Engineer: The target is a DUF1971 domain-containing protein from Sphingomonadaceae: MTVPIAERGPPLPSGARAYRRIGPFGADAIPAGLLRRHDLKEGAWGLLSVLAGSIRFHWDDETGGARLLKTGDTMLIPPCVPHHLERQGSVTIEIAFCAP

The starting nanobody, numbered sequentially along its chain, is: QVQLVESGGGLVQAGGSLRLSCAASGSTSSIFVMGWYRQAPGKQRELVAAIFVLDVTFYADSVKGRFTISRGNAKNTVYLQMNSLSVEDTAVYYCAAKRLSYYYNSVRPEKFDYWGQGTQVTVSS

Predicted starting complex, target first:
């Protein structure tokens, strides 16, 4: 159940650098804000990484879509697109936030 | 097209260290992830380590704490520092790279577009 990514805003610009990293989080330590609908500010991207286990990623815009992410998967999150994470059991995740 | 050239393999005693290098050339600006895979005789090719844009890294459980993947200053070279080597690390080590899939990506080997020729690492007891 994957919606095409090209419909979800711009790709990561060349030269983008991480300005903040959060995690690693186990399932019970994931900040509640990530489990609710939220978006990133204009000009900010997030790179979600699943280090162990699995977690379901949801786009919360009009088109929607969801994908189960497993160990070794990453998801690049563009600015201003609503989304949230849904726990599916044990998981360890990290998120890098970056900007041009 | 992207070409990958490995170097740094060789013979080393158990407990020793090696550093592998992989230089990417050609149309490298769209590479999203580079990684190292290995294949021992009679075994399937397996992930060793991978590094994504923004220096997010993944390691196989068997190498965590002993191996470190890193990216060079020019971002088109990756290194694998291998410490505390054991005979179980003997294998051909392959560099791999995946071009663009900028929203969803994975370290699974069938998702990689480019592969090097491999470099032999042999660990003696």
């Amino acid at each position: 159940m994957t919606v095409p990514i090209a419909e979800r805003g711009p790709p990561l610009p060349s030269g983008a650098r991480a300005y903040r990293r959060i995690g690693p989080f186990g399932a019970d330590a994931i900040p509640a804000g990530l489990l609710r609908r939220h978006d990133l500010k204009e000009g900010a991207w997030g790179l979600l990484s699943v280090l162990a286990g699995s977690i379901r990623f949801h786009w919360d815009d009009e088109t929607g879509g969801a994908r189960l992410l497993k160990t070794g998967d990453t998801m690049l999150i563009p600015p201003c697109v609503p989304h949230h994470l849904e726990r599916q059991g044990s998981v360890t995740i990290e998120i890098a936030f970056c900007a041009p | 097209q992207v070409q990958l050239v490995e170097s740094g393999g060789g013979l080393v005693q158990a407990g020793g260290s090696l550093r592998l290098s992989c230089a990417a050339s050609g149309s490298t600006s769209s590479i999203f992830v580079m990684g190292w895979y290995r294949q021992a005789p009679g075994k399937q090719r397996e992930l060793v380590a991978a590094i994504f844009v923004l220096d997010v890294t993944f390691y196989a459980d068997s190498v965590k704490g002993r191996f470190t993947i890193s990216r060079g200053n020019a971002k088109n070279t990756v290194y694998l520092q291998m410490n505390s080597l054991s005979v179980e690390d003997t294998a051909v080590y392959y560099c791999a790279a995946k071009r663009l899939s900028y929203y969803y990506n994975s370290v699974r080997p069938e998702k990689f577009d480019y592969w090097g020729q491999g470099t032999q690492v042999t660990v003696s007891s």

Analyst: The structures and the effect of every swap are computed rather than measured.

Engineer: What does Y102I do in the binder's CDR3?

Analyst: Predicted affinity is about unchanged, so the start remains the running best. Tyrosine only grazes target A6, and isoleucine only grazes target V3. Neither side chain seems to contribute much.

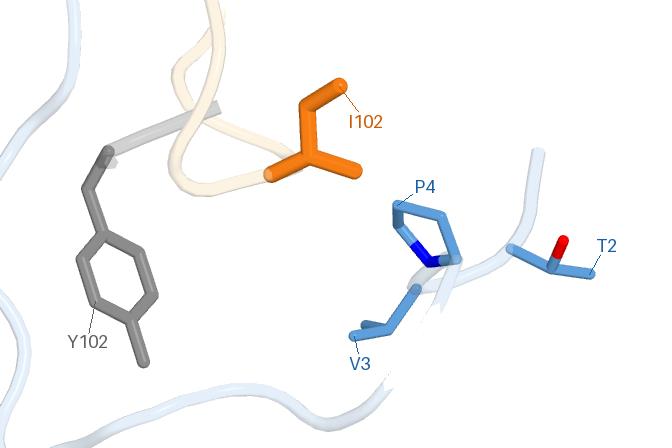
Y102I near target T2, V3 and P4, with the old binder overlaid on the new pose, the old side chain gray, the new one orange and target residues blue. The close-ups each come from a single predicted structure, whose polar contacts are dashed; some don't hold up in repeat predictions, and the text doesn't count them.

Engineer: What about F58N, in CDR2?

Analyst: Computed binding goes down sharply. The phenyl ring rests against target L51, G72 and T74, whereas the mutant has no reliable placement. A small polar amide probably cannot replace that broad nonpolar surface.

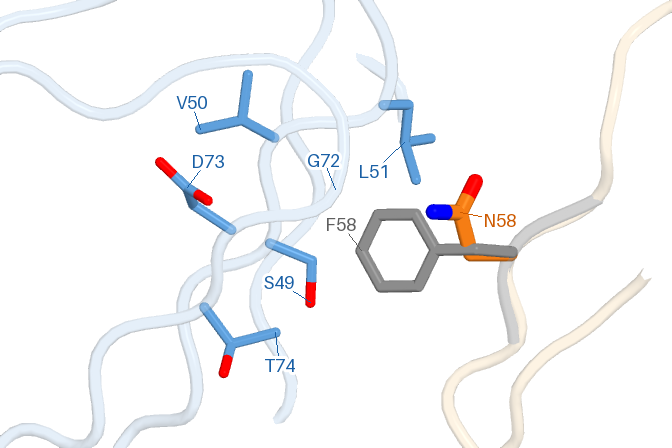
F58N overlaid on the earlier pose, near target L51, G72 and T74.

Engineer: And Y102G, back in CDR3?

Analyst: Predicted affinity rises greatly, making this mutant the running best. Position 102 still just brushes target A6, but contacts appear elsewhere: binder L54, L100 and Y103 now meet target A18, P11 and A6, respectively. Glycine's backbone freedom may let its neighbours settle more closely.

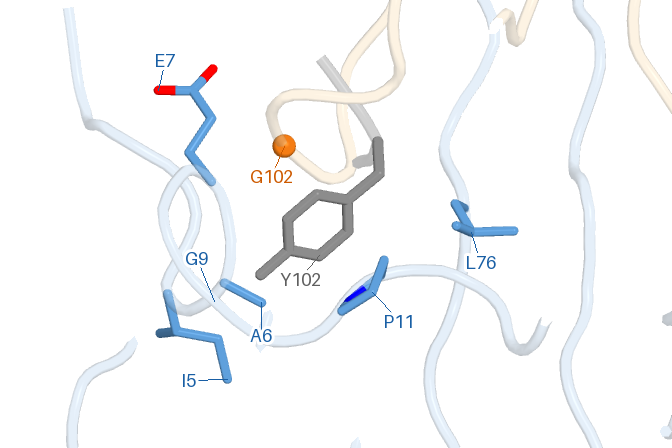
Y102G with target A6, E7, P11 and L76.

Engineer: With G102 in place, how does Y103I fare next door?

Analyst: It is predicted to weaken binding. Tyrosine touches target A6, W45, W59, L76 and P78. Isoleucine keeps W59 and L76, including the backbone hydrogen bond to L76, and trades the others for target E7 and M75. Binder L100 also loses target P11. The new contacts apparently fail to make up for the old.

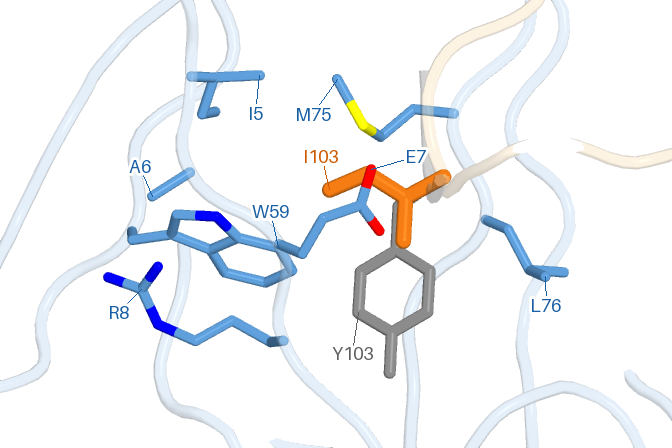
Y103I with target E7, W59, M75 and L76.

Engineer: Suppose a mutant has one swap in each CDR: F32R, L54F and L100F?

Analyst: The predicted effect is negative. Binder R32 loses phenylalanine's faint contacts, and F100 loses leucine's packing against target P11, L12 and L76. Binder F54 gains target L12 and A16 but gives up A18, while binder Y103 leaves target W45. No single swap can be assigned the blame.

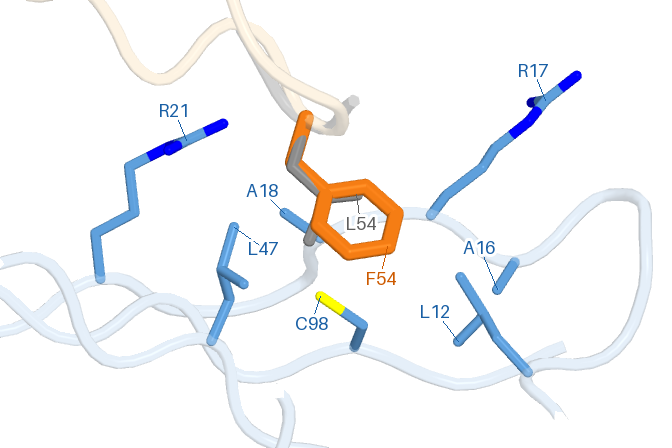
L54F with target L12, A16, R17, R21, L47 and C98.

Engineer: What happens with V33A in CDR1, plus Y103N and F112Y in CDR3?

Analyst: Predicted affinity increases, and all three enter the running best. Asparagine covers less surface than tyrosine, but it lies against target R8 and W59, and its amide hydrogen-bonds to the backbone of target R8 and L76. Binder V53 picks up target L12, while binder L100 loses target P11. Binder positions 33 and 112 have no lasting contact before or after, though this mutant cannot separate the three effects.

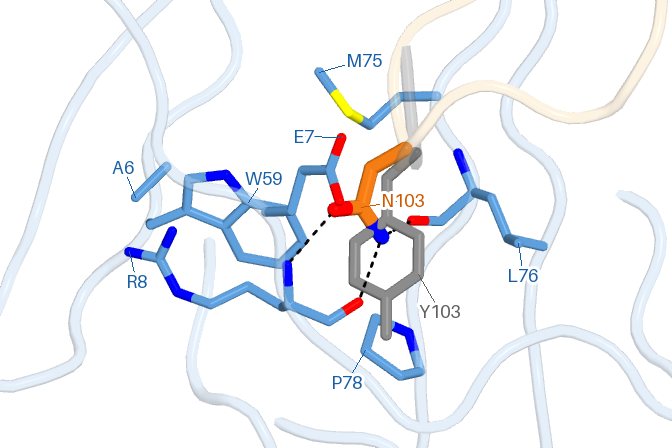
Y103N with target R8, W59, L76 and P78.

Engineer: What if N103Y restores the tyrosine, leaving the other two?

Analyst: Computed binding goes down, which isolates asparagine as the preferred residue in this background. Tyrosine hydrogen-bonds to the backbone of target R8 and G9, but lacks the side-chain bond to target L76 and the contact with W59. Binder V53 and Y104 also lose target L12 and M75, respectively. The compact amide may bridge R8 and L76 more neatly.

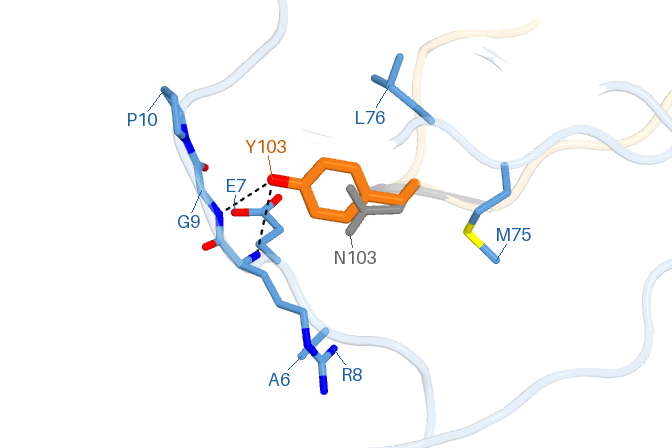
N103Y with target A6, E7, R8, G9 and L76.

Engineer: Moving along CDR3, what does Y104T do?

Analyst: Predicted affinity falls. Tyrosine spreads across target R67, L69, D73 and M75 and hydrogen-bonds to D73. Threonine reaches only R67, and although it forms a hydrogen bond there, it seems too short to cover the patch.

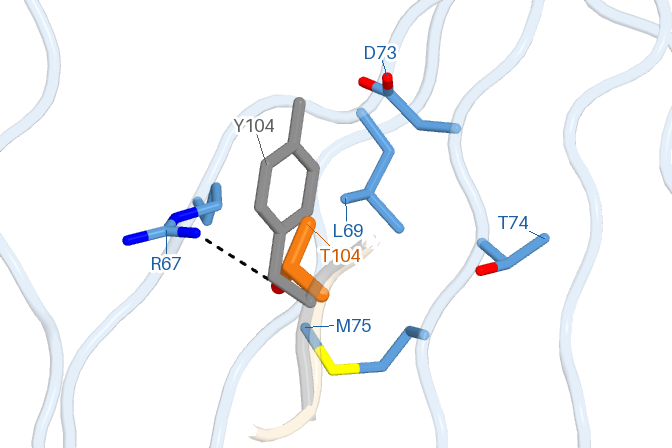
Y104T with target R67, L69, D73 and M75.

Engineer: How about K98Q, near the base of CDR3?

Analyst: That swap is predicted to strengthen binding, and it joins the running best. Neither residue holds a contact with the target. Binder S106 gains packing against target D73, while binder V53 and Y104 lose theirs against target L12 and M75. These changes don't clearly explain the gain.

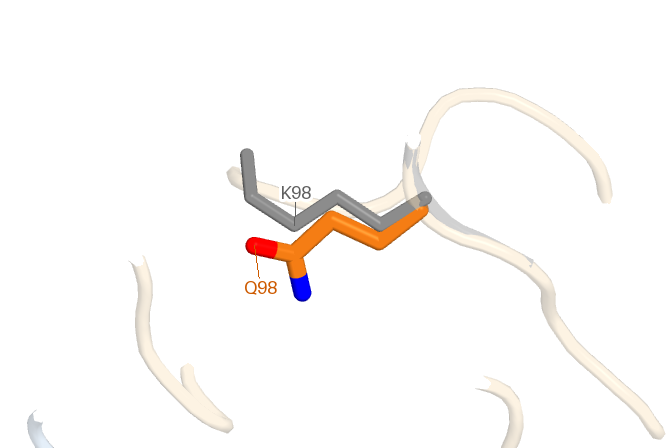
K98Q, with no target residue close enough to draw.

Engineer: And R108I, later in the same loop?

Analyst: The predicted effect is strongly negative. Arginine forms a salt bridge with target D73, and with isoleucine the complex cannot be modelled with confidence. A hydrocarbon side chain cannot pair with a carboxylate, so the lost charge is a likely cause.

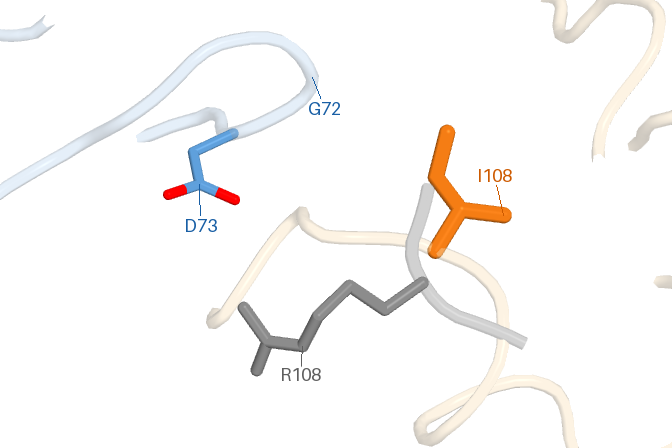
R108I overlaid on the earlier pose, near target G72 and D73.

Engineer: What comes of V53I in CDR2?

Analyst: Computed binding holds about level, so valine stays. It skims target L12 and L47, while the longer isoleucine sits against L47, and binder Y104 regains target M75. The extra contact brings no evident benefit.

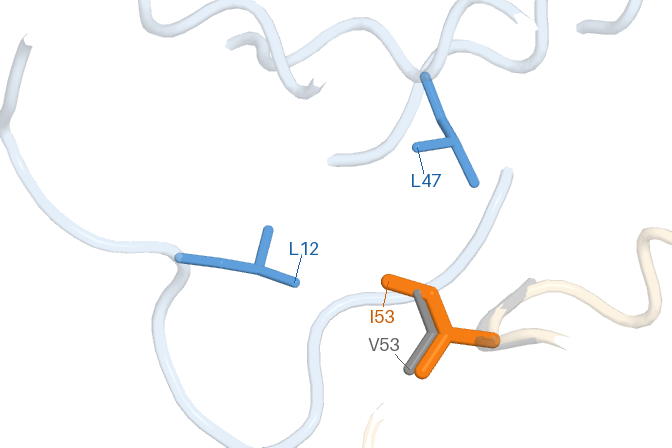
V53I with target L12 and L47.

Engineer: How does S106T, in CDR3, compare with the running best?

Analyst: Predicted affinity falls steeply. Serine nestles against target D73 and hydrogen-bonds to it, but the mutant's position on the target is uncertain. Threonine retains a hydroxyl, so its added methyl may crowd the site or disturb the loop.

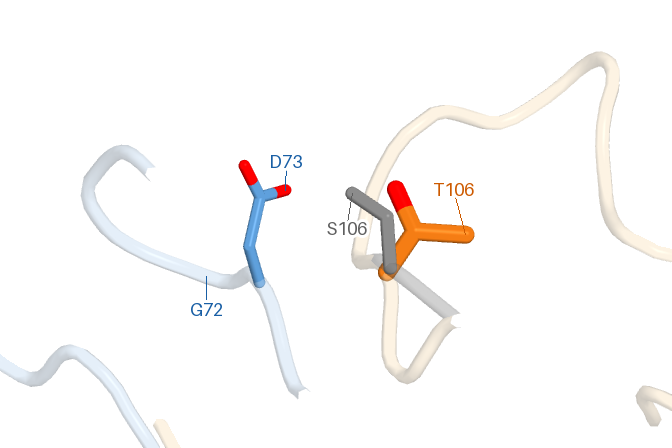
S106T overlaid on the earlier pose, near target G72 and D73.

Engineer: What about combining F58H in CDR2 with N103Y and Y104T in CDR3?

Analyst: Together they are predicted to weaken binding greatly, leaving no trustworthy arrangement to read contacts from. They replace the ring against target L51, the amide between target R8 and L76, and the ring over target R67 and L69. Both CDR3 swaps are unfavorable alone in an earlier background, so histidine's share is unknown.

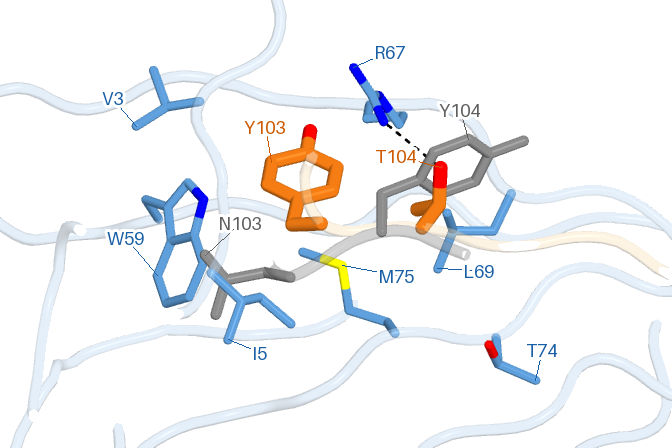
N103Y and Y104T with target W59, R67, L69 and M75.

Engineer: Returning to binder position 106, what does S106H give?

Analyst: Computed binding goes down a long way, and no dependable pose emerges. A bulky imidazole replaces the small hydroxyl group that bonds to target D73. Taken with threonine, this suggests there is little room for anything larger than serine.

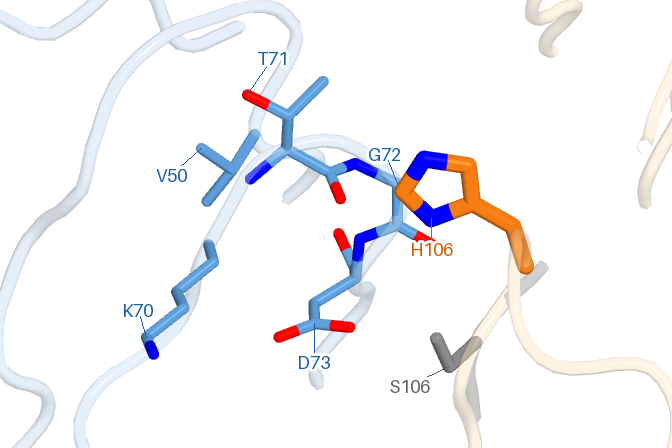
S106H overlaid on the earlier pose, near target T71, G72 and D73.

Engineer: And F58K in CDR2?

Analyst: Predicted affinity decreases sharply, with the binder's placement unresolved. Lysine is flexible and charged, probably a poor substitute for a flat ring against target L51, G72 and T74. As with asparagine, lost nonpolar packing is a plausible cause.

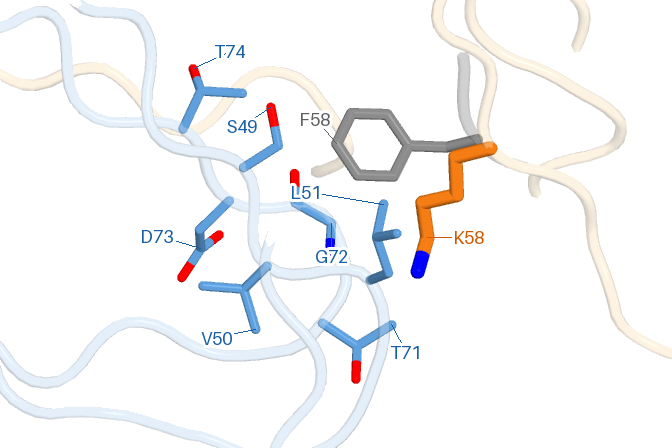
F58K overlaid on the earlier pose, near target L51, G72 and T74.

Engineer: What do Y104R, N105D and V107D do together in CDR3?

Analyst: Their predicted effect is heavily negative, and the mutant has no convincing fit. In the running best, binder Y104 lies over target R67, while binder N105 and V107 pair backbone to backbone with target T74 and G72. The new arginine might repel R67, and the aspartates might repel target D73, but their effects cannot be separated.

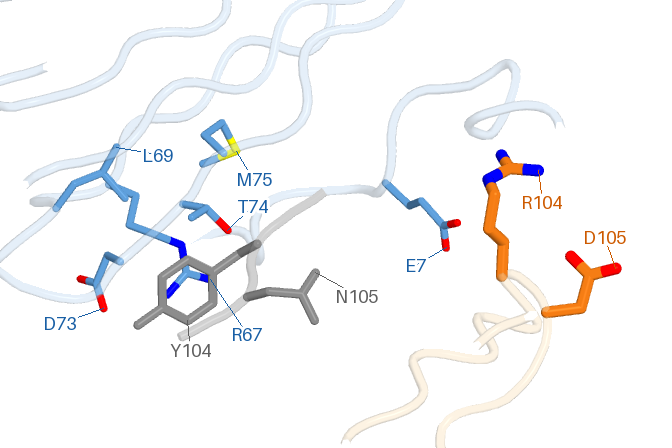
Y104R and N105D overlaid on the earlier pose, near target R67, L69, D73 and T74.

Engineer: What if Y104F removes only the hydroxyl?

Analyst: Predicted affinity stays much the same, and the running best keeps tyrosine. Phenylalanine loses the hydrogen bond to target D73 but still covers target R67, L69 and D73, and adds M75. Set beside threonine, this suggests the ring matters more than the hydroxyl.

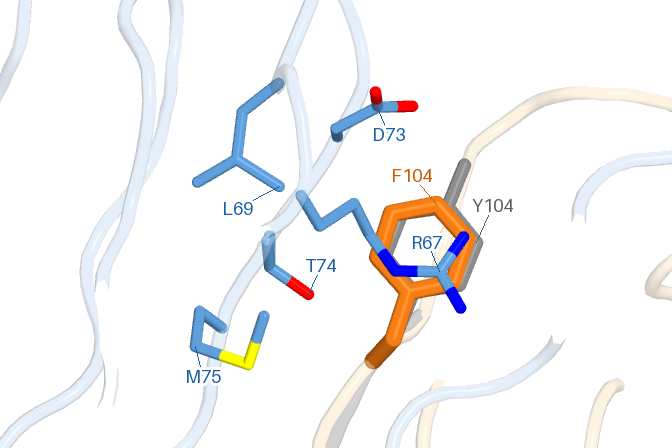
Y104F with target R67, L69, D73 and M75.

Engineer: How does G102L fare in that loop?

Analyst: It is predicted to weaken binding substantially. Glycine lightly touches target E7, while leucine finds no stable partner. The binder shifts, its L54 leaving target A18 and A96 and its F58 leaving target L51. As with tyrosine and isoleucine, a bulky side chain here may hinder the loop shape that glycine allows.

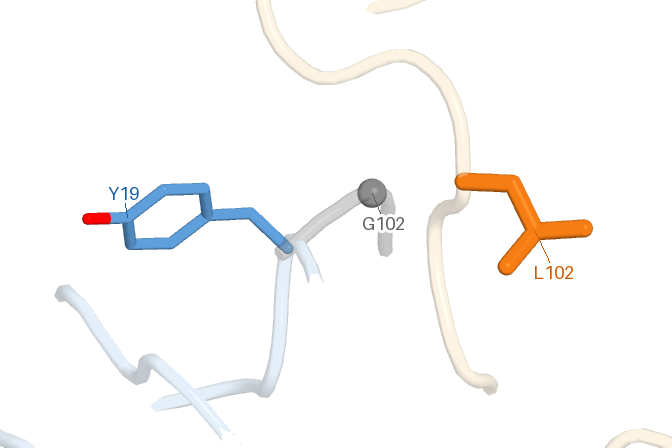
G102L with target Y19, the old binder overlaid on the new pose.

Engineer: Which design is best overall?

Analyst: The one carrying V33A, K98Q, Y102G, Y103N and F112Y. Its predicted affinity is far above the start's, and its interface is modelled with confidence. Its sequence is: QVQLVESGGGLVQAGGSLRLSCAASGSTSSIFAMGWYRQAPGKQRELVAAIFVLDVTFYADSVKGRFTISRGNAKNTVYLQMNSLSVEDTAVYYCAAQRLSGNYNSVRPEKYDYWGQGTQVTVSS

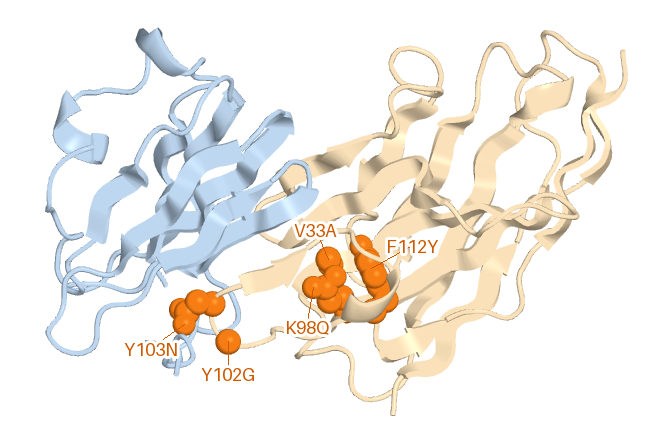
The whole final complex, with the target pale blue, the binder pale orange and side chains that differ from the start as orange spheres.

Engineer: So what does this target want from a binder?

Analyst: The predictions favor a CDR3 that runs alongside a target strand, with binder N103, N105 and V107 making backbone hydrogen bonds to target L76, T74 and G72. Within that loop they favor glycine at 102, a compact amide at 103 and an aromatic ring at 104. Serine at 106 and arginine at 108 both engage target D73.

In CDR2, they favor phenylalanine at 58 against target L51, G72 and T74. Binder L54 also occupies a nonpolar patch of target A18, L47, A96 and C98, though no single swap tests it. Away from the interface, glutamine is preferred to lysine at binder position 98, for unclear reasons.

The changes to avoid, judging by predicted affinity, are bulk at binder positions 102 or 106, a polar or charged replacement at 58, loss of the ring at 104 and loss of the salt bridge from 108.